Side-chain replacements in a minibinder against endoribonuclease L-PSP

The target was endoribonuclease L-PSP, with the sequence: MFKFLTPKTIKPPFARYSHGVEVPAGKRLVLCSGQLGIRPDDLVPDDPGEQANLCFANIAAILGEAGLELSNVVRINAYVTDRAYLRAYMDVRDKLFADPAPASTLMIVSGFARPEFKVEIEAIAAG

The starting minibinder had the sequence: DDDRRTVIVNAVKYDRNGRVKEFFQFRVDLDDGEILSKNGDVSDDDLRRAADAARETYREEGRDGEDFSAIAEFEDDDGSPFVLNLFFRRLR

This is the structural model for those sequences.
Amino acid sequence: MFKFLTPKTIKPPFARYSHGVEVPAGKRLVLCSGQLGIRPDDLVPDDPGEQANLCFANIAAILGEAGLELSNVVRINAYVTDRAYLRAYMDVRDKLFADPAPASTLMIVSGFARPEFKVEIEAIAAG
Amino acid sequence: DDDRRTVIVNAVKYDRNGRVKEFFQFRVDLDDGEILSKNGDVSDDDLRRAADAARETYREEGRDGEDFSAIAEFEDDDGSPFVLNLFFRRLR
Repeated sequence: MFKFLTPKTIKPPFARYSHGVEVPAGKRLVLCSGQLGIRPDDLVPDDPGEQANLCFANIAAILGEAGLELSNVVRINAYVTDRAYLRAYMDVRDKLFADPAPASTLMIVSGFARPEFKVEIEAIAAG
Repeated sequence: DDDRRTVIVNAVKYDRNGRVKEFFQFRVDLDDGEILSKNGDVSDDDLRRAADAARETYREEGRDGEDFSAIAEFEDDDGSPFVLNLFFRRLR
């Protein structure tokens, strides 16, 4: 059972994430490489929300190989290339992760290897 | 709960223009069809169609005692395509 850590002495989370998640001993960790918003047929949709859905679909597939679900995710690191994409990303994330939500880092970066990529997401799961 | 035969279903729904409309995930018991977990927004109709496709894939491809993975595709009544990544795993 995960413990969600919420110090009273720091500001509450600004969005739907937890300050910390403690994983109990004996759980297997699965570390997912960063995923990009590309379909199996190599199409990269222009919309950042579509890219976020594909990133999470890829993460879910990696976890599926280990028999894990999105509810096993304890931490998300997400990267977008424009401040304007934050809402699109967070809307997708918030549909997929129930309260209490994973720990989170969300950054705006200057870009990825290919300019059409707008979103990259990496995750750590335990189960 | 112990030793249940389940499938994790990762579903991408596309609109008529081929754009990614939605991603959702659920786990379903293969024997009784019980939805054991659900993440993402999904209509009851889409959930049932995806679960039926997953259970049909197990009937066609599954072997007792074996974990395996598969891909299934179908369209809803409006012609919207779904692509499912299926992970057949026991829940222990």

All structures and effects on binding were predicted by computation, and none was measured experimentally.

The first mutant carried N85R in strand 5 of the binder, and its predicted affinity was about that of the starting design. N85 had made no steady target contact, and the longer arginine only grazed target A61. Elsewhere, binder I8 gained packing against target L68, while binder R27 lost its hydrogen bond to the backbone of target G67. The starting design remained the incumbent, the best design so far and the parent of the next mutant.

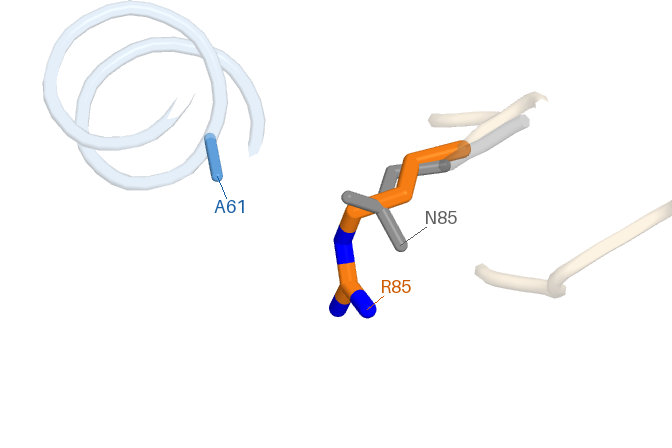
Binder N85R near target A61, with the old side chain in gray, the new one in orange and the target residue in blue. Only one of the repeated predictions is pictured each time, with dashes for its possible hydrogen bonds; some don't hold up in repeat predictions, and the text doesn't count them.

With V20N, in a binder loop, predicted affinity fell sharply. Valine had packed against target E50 and L54 while its backbone hydrogen-bonded to E50. Asparagine merely brushed target E50, N53 and L54, and binder R27 lost its bond to target G67 and its packing on E69. A branched nonpolar side chain probably suited the leucine surface better and held the loop in position for the backbone bond.

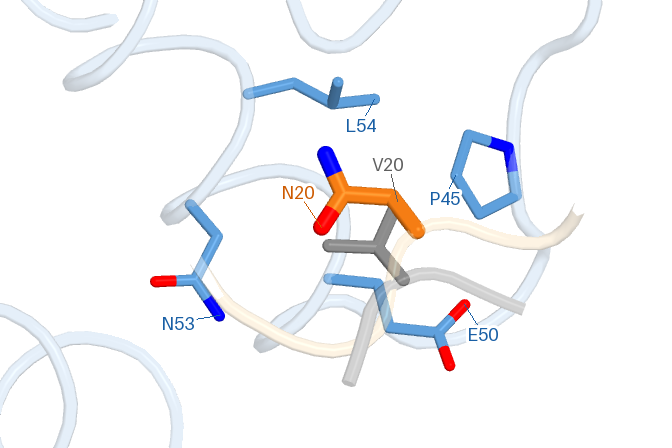
Binder V20N with target P45, E50, N53 and L54.

The next mutant combined I8M in strand 1, S37R in strand 3 and R89W in a loop, and predicted affinity fell steeply. Methionine kept the contact with target E69 but lost G67, and R37 exchanged serine's hydrogen bond to E69 for a salt bridge. Tryptophan still lay against target G67 but lacked arginine's salt bridge to target E65 and its hydrogen bond to that residue's backbone. Binder R27 and N39 also lost contacts. Losing the pairing with E65 was a plausible cause, although no replacement was tested alone.

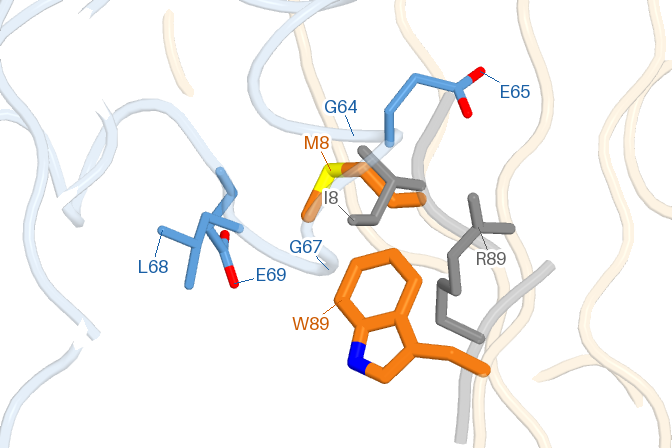
Binder R89W and I8M with target G64, E65, G67, L68 and E69.

Together, V28I in strand 2, G65D in a loop and F88A in strand 5 produced a fall in predicted affinity. None of these positions touched the target steadily before or after, so the contacts did not explain the result. Removing a large aromatic side chain or a flexible glycine may have disturbed the binder's own fold.

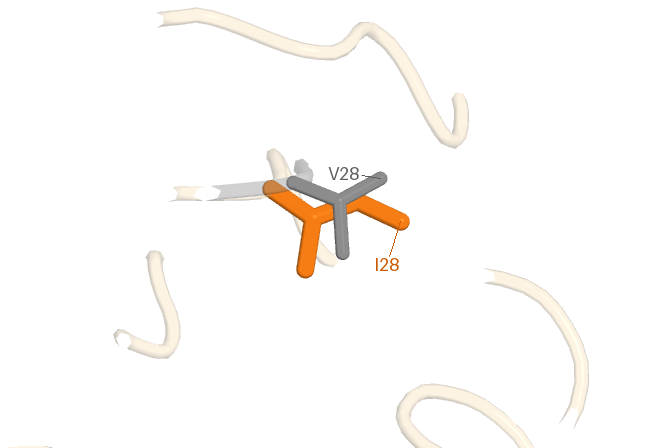
Binder V28I, with no target residue close enough to be drawn.

When the loop replacement I35V was joined by G79D and F87N in strand 5, predicted affinity fell far below the incumbent's. Only position 87 contacted the target. Its phenylalanine had covered A61, G64 and E65 on a target helix, where small residues leave room for a flat ring, whereas asparagine scarcely reached A61 and G64. Binder I8 and R27 lost contacts too. The missing ring was the likeliest explanation, though the other replacements could have contributed.

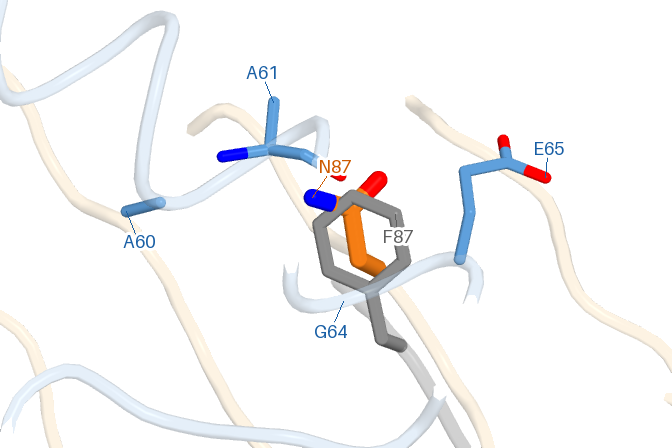
Binder F87N with target A60, A61, G64 and E65.

F23G and R27P in strand 2, made with D41Y in a loop, brought a large fall in predicted affinity. The mutant could not be placed reliably on the target, leaving its contacts unknown. In the incumbent, F23 had packed against target N53, F56, A57, A60 and L96, R27 had formed a salt bridge with target E69, and D41 had rested on target K95. Glycine removed a broad packing surface, and both glycine and proline tend to destabilize strands, so several causes were possible.

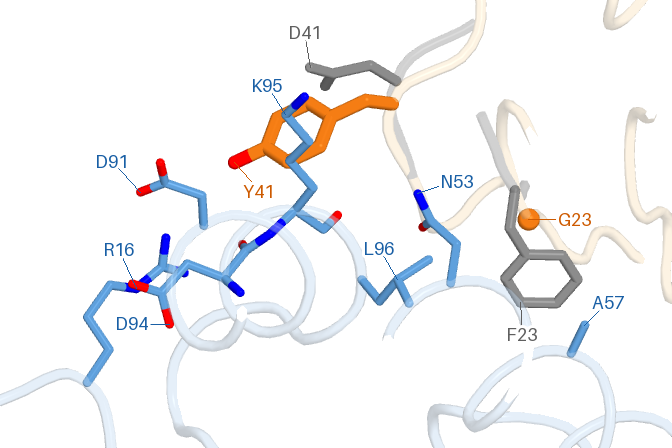
Binder F23G and D41Y laid onto the incumbent's pose, with target residues including N53, A57, K95 and L96.

The single loop replacement D41E left predicted affinity essentially unchanged. Glutamate packed against target K95 as aspartate had, keeping a negative charge near the lysine. The extra methylene appeared to offer nothing, and the starting design was retained.

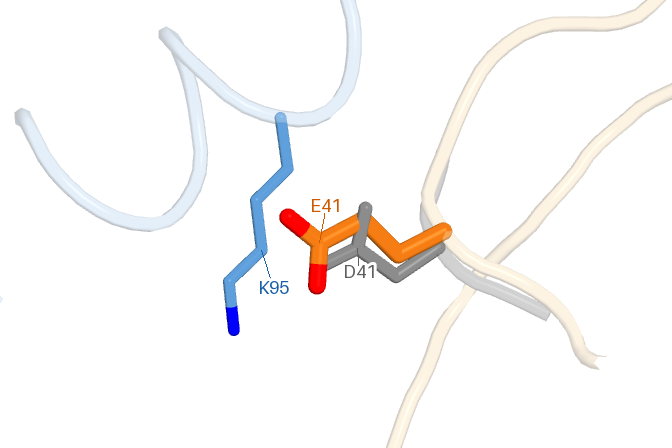
Binder D41E beside target K95.

With V12L in strand 1, predicted affinity rose. Valine had only skimmed A57 on the target helix, whereas leucine packed against it, suggesting that the longer nonpolar side chain filled a small gap. The hydrogen bond from binder R27 to the backbone of target G67 disappeared, as it had with N85R, and so seemed dispensable. This mutant became the incumbent, and L12 was carried forward.

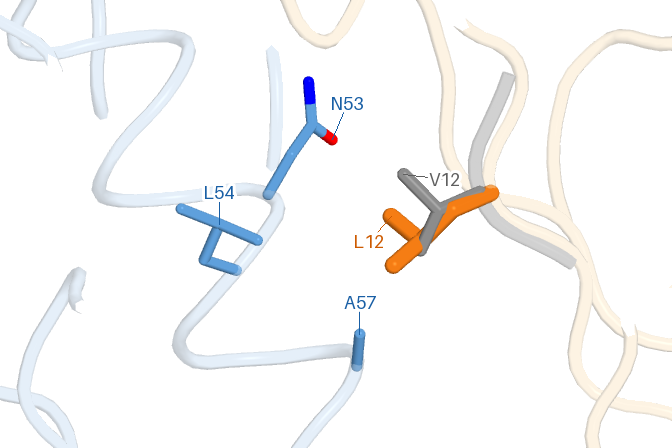
Binder V12L with target N53, L54 and A57.

N10R and L12W in strand 1 were then combined with G40V in a loop, and predicted affinity fell greatly. No dependable bound arrangement emerged. Binder N10 had packed on target A60 and hydrogen-bonded to its backbone, L12 had packed on target A57, and G40 had shared a backbone-to-backbone hydrogen bond with target K95. Each replacement added bulk at a close approach, which made crowding a reasonable inference without identifying the position responsible.

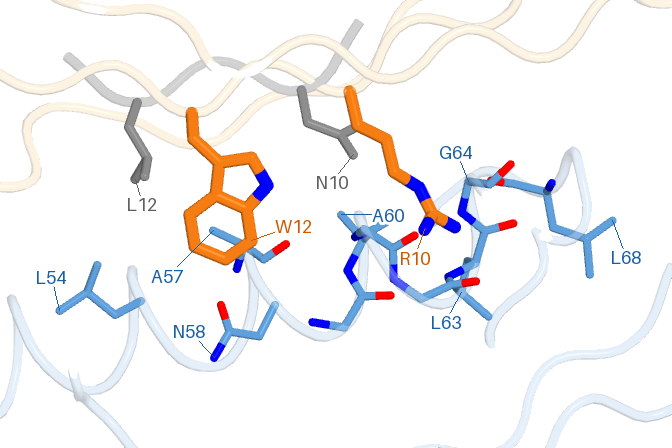
Binder L12W and N10R laid onto the incumbent's pose, with target residues including L54, A57, A60 and A61.

Q25M, in strand 2, caused predicted affinity to fall sharply. Methionine preserved glutamine's packing against E69 and L70 in a target loop but, lacking an amide, lost the hydrogen bond to the L70 backbone. A salt bridge between binder E22 and target K95 also disappeared. Hydrogen bonds gained from binder R27 and N39 to the backbones of target G67 and L96, respectively, did not compensate. Position 25 appeared to need a polar tip as well as a suitable size.

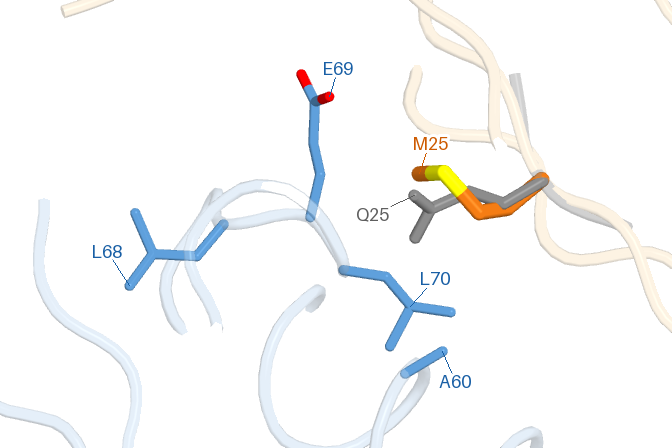
Binder Q25M with target A60, L68, E69 and L70.

For the mutant bearing Y14V in strand 1, F87G in strand 5 and R92M at the C terminus, predicted affinity fell by a wide margin. None of the new residues held a steady target contact. Y14 had lightly touched target R39, F87 had covered target A61, G64 and E65, and R92 had lain against the like-charged target R28. Binder I8, N10 and R27 lost contacts as well. Any relief of charge repulsion was apparently outweighed, and the result again pointed to F87 without isolating it.

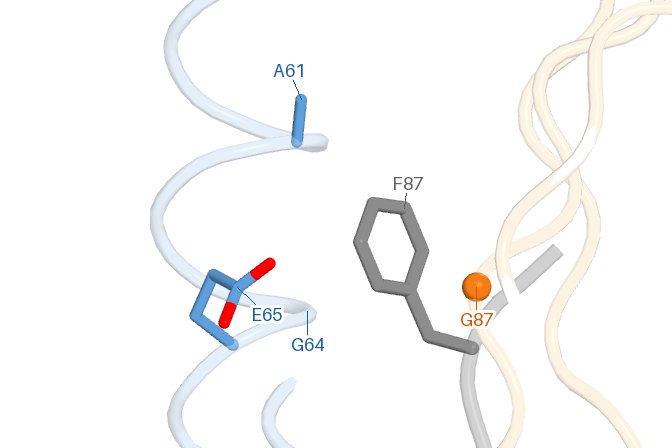
Binder F87G with target A61, G64 and E65.

After the loop replacement D41N, predicted affinity stayed about level. The neutral amide packed against target K95 just as the acidic side chains had, implying that a negative charge mattered little here. The incumbent kept D41.

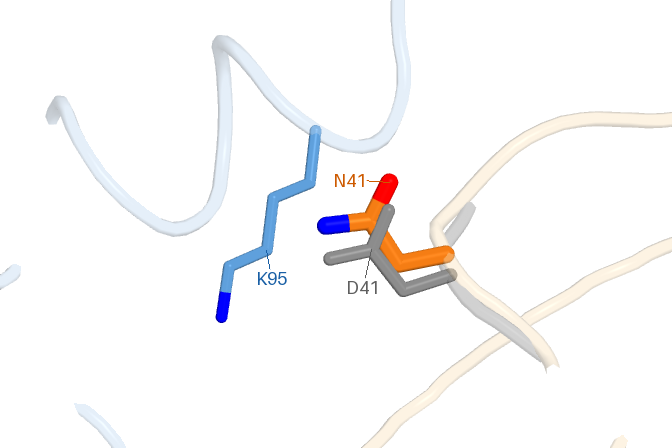
Binder D41N beside target K95.

N39A in strand 3 was introduced with D45E and A50S in helix 1, and predicted affinity rose. Asparagine had packed against target L70, whereas alanine packed against target L96, a nonpolar neighbor suited to its methyl group. Neither helix position had a steady target contact before or after, but binder R19 gained a salt bridge with target E50. Either interface change could have helped, and the gain could not be assigned to one replacement. All three were carried forward in the new incumbent.

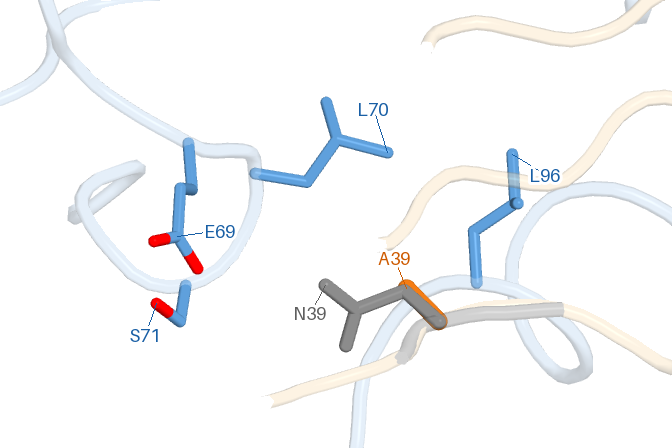
Binder N39A with target E69, L70, S71 and L96.

Q25N shortened a side chain in strand 2, and predicted affinity fell. Asparagine kept both the packing on target L70 and the hydrogen bond to its backbone, but no longer packed on target E69. The salt bridge from binder R19 to target E50 was lost, while binder R27, A39 and R89 gained contacts with target G67, L70 and G64, respectively. Taken with the larger fall for methionine, this suggested that glutamine supplied both a useful amide and the reach to cover the target loop.

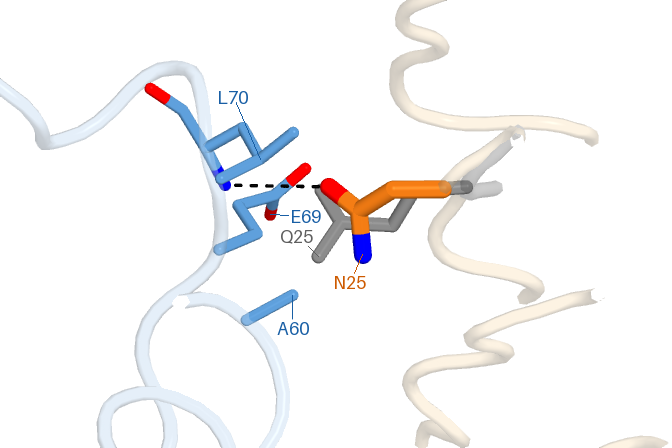
Binder Q25N with target A60, E69 and L70.

A mutant with D2R and D32T in loops and N85R in strand 5 showed no appreciable change in predicted affinity. The loop positions made no steady target contact in either form, and R85 added only glancing contacts with target P40 and A61. The interface seemed indifferent to these shifts toward positive charge, and none was adopted.

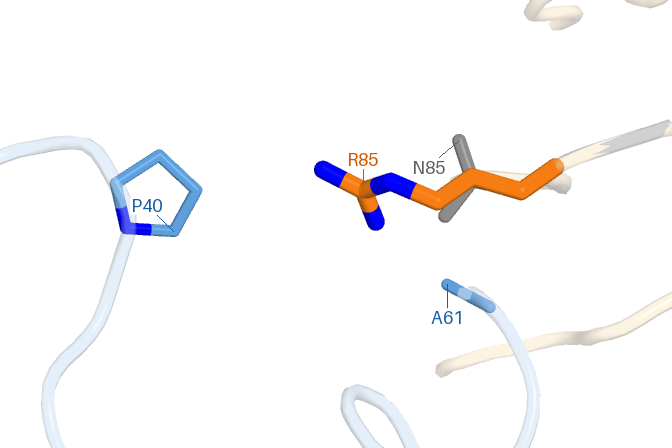
Binder N85R with target P40 and A61.

When Y14N in strand 1 accompanied the loop replacements R19M and D41L, predicted affinity fell. Position 14 lost its faint contact with target R39, and leucine preserved the packing on target K95. Methionine still lay against target E50 but could not form arginine's salt bridge. Binder V20 also lost its backbone hydrogen bond to E50, and binder I8 its packing on target L68. A weaker polar attachment around E50 was a likely contributor, although the replacements were not separated.

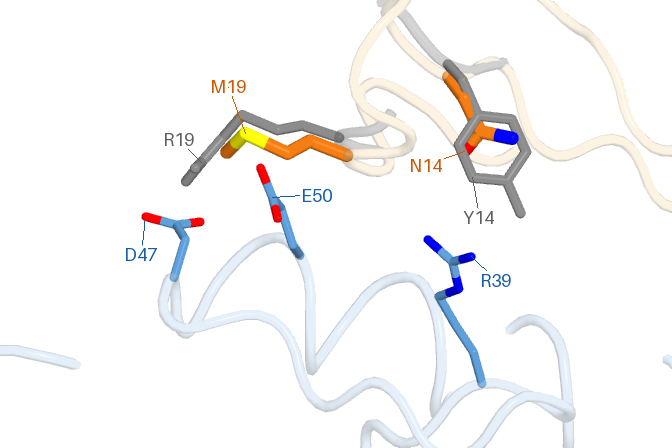
Binder R19M and Y14N with target R39, D47 and E50.

The combination of I8A in strand 1, F23Y in strand 2 and G40Q in a loop gave a steep fall in predicted affinity. The mutant's position on the target was too uncertain for contacts to be assigned. Alanine shortened a side chain that had packed on target G67 and L68, tyrosine added a hydroxyl to a ring seated among mostly nonpolar target residues, and glutamine replaced the glycine bonded to the backbone of target K95. Any of these might have upset the fit.

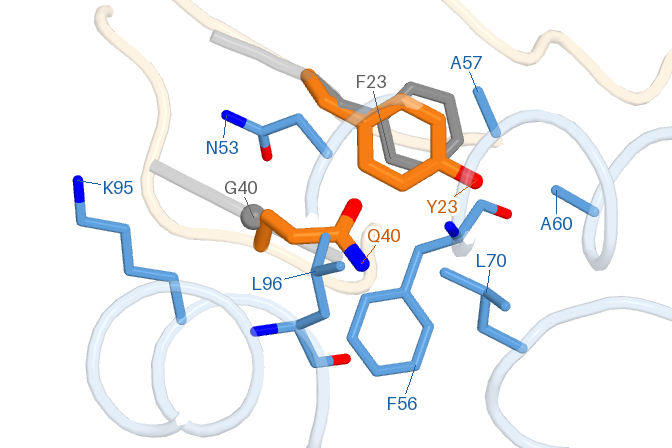
Binder F23Y and G40Q laid onto the incumbent's pose, with target residues including F56, A60, K95 and L96.

With F23K in strand 2, G40N in a loop and S69R in strand 4, predicted affinity fell heavily. Again the modelled complex was unreliable. Lysine put a charge in place of the ring that had packed against target F56 and L96, asparagine added a side chain at the backbone contact with target K95, and arginine replaced a serine that had just reached target E65. Every mutant altering F23 or G40 had lacked a dependable placement, but each had carried other replacements too.

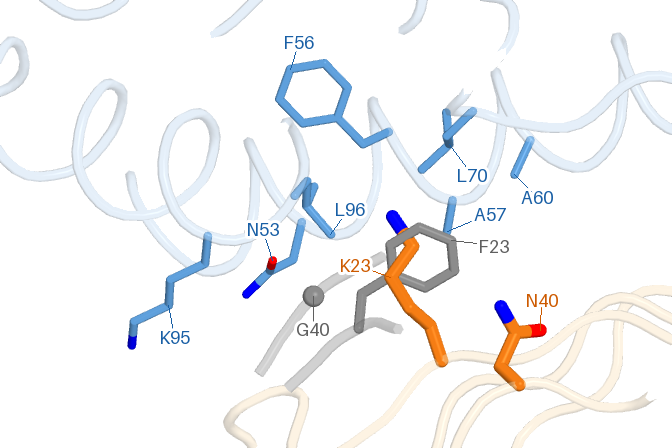
Binder F23K and G40N with target residues including F56, A60, K95 and L96.

N85R in strand 5 was tested alone on the current incumbent, and predicted affinity held roughly steady. Where asparagine had made no lasting contact, arginine lightly brushed target P40 and A61. As in the earlier mutants with this replacement, it appeared too peripheral to matter, and it was not kept.

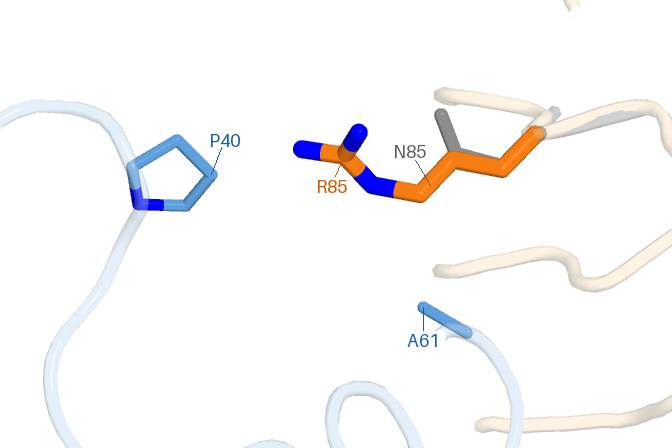
Binder N85R near target P40 and A61.

The best design overall carried V12L, N39A, D45E and A50S. Its interface was modelled with confidence, and its predicted affinity had risen far above that of the starting design.

Its sequence was: DDDRRTVIVNALKYDRNGRVKEFFQFRVDLDDGEILSKAGDVSDEDLRRSADAARETYREEGRDGEDFSAIAEFEDDDGSPFVLNLFFRRLR

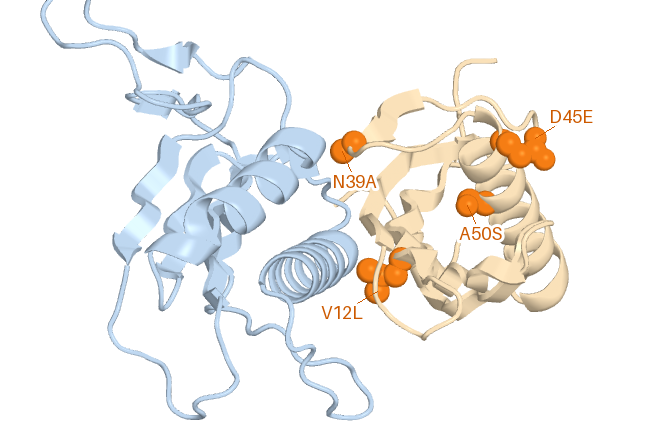
The whole final complex, with the target in pale blue, the binder in pale orange and the side chains that differ from the start as orange spheres.

Overall, the predictions favored a binder that laid nonpolar side chains against the target's helical surface. Binder F23 covered the patch around target F56, A57, A60 and L96, F87 lay over target A61, G64 and E65, V20 met target L54, and L12 reached target A57. Single replacements supported valine over asparagine at position 20 and leucine over valine at position 12. The evidence for the two phenylalanines, for I8 against target G67 and L68, and for a small alanine at position 39 came only from combined replacements.

Around this core, the predictions favored polar groups matched to the target's backbone and acidic side chains. The clearest case was binder Q25, which bonded to the backbone of target L70 while packing on E69. The best design also kept N10 and G40 bonded to the backbones of target A60 and K95, and paired R19, R27 and R89 with target E50, E69 and E65, although their separate contributions were not established. Binder position 41 accepted glutamate or asparagine, and position 85 accepted arginine, without benefit. The changes to avoid, as judged by predicted affinity, were a polar asparagine at position 20, loss of the amide or the length of Q25, and combinations that replaced F23 or F87, added bulk at positions 10, 12 and 40 beyond that of the best design, or removed the arginines facing target E50 and E65.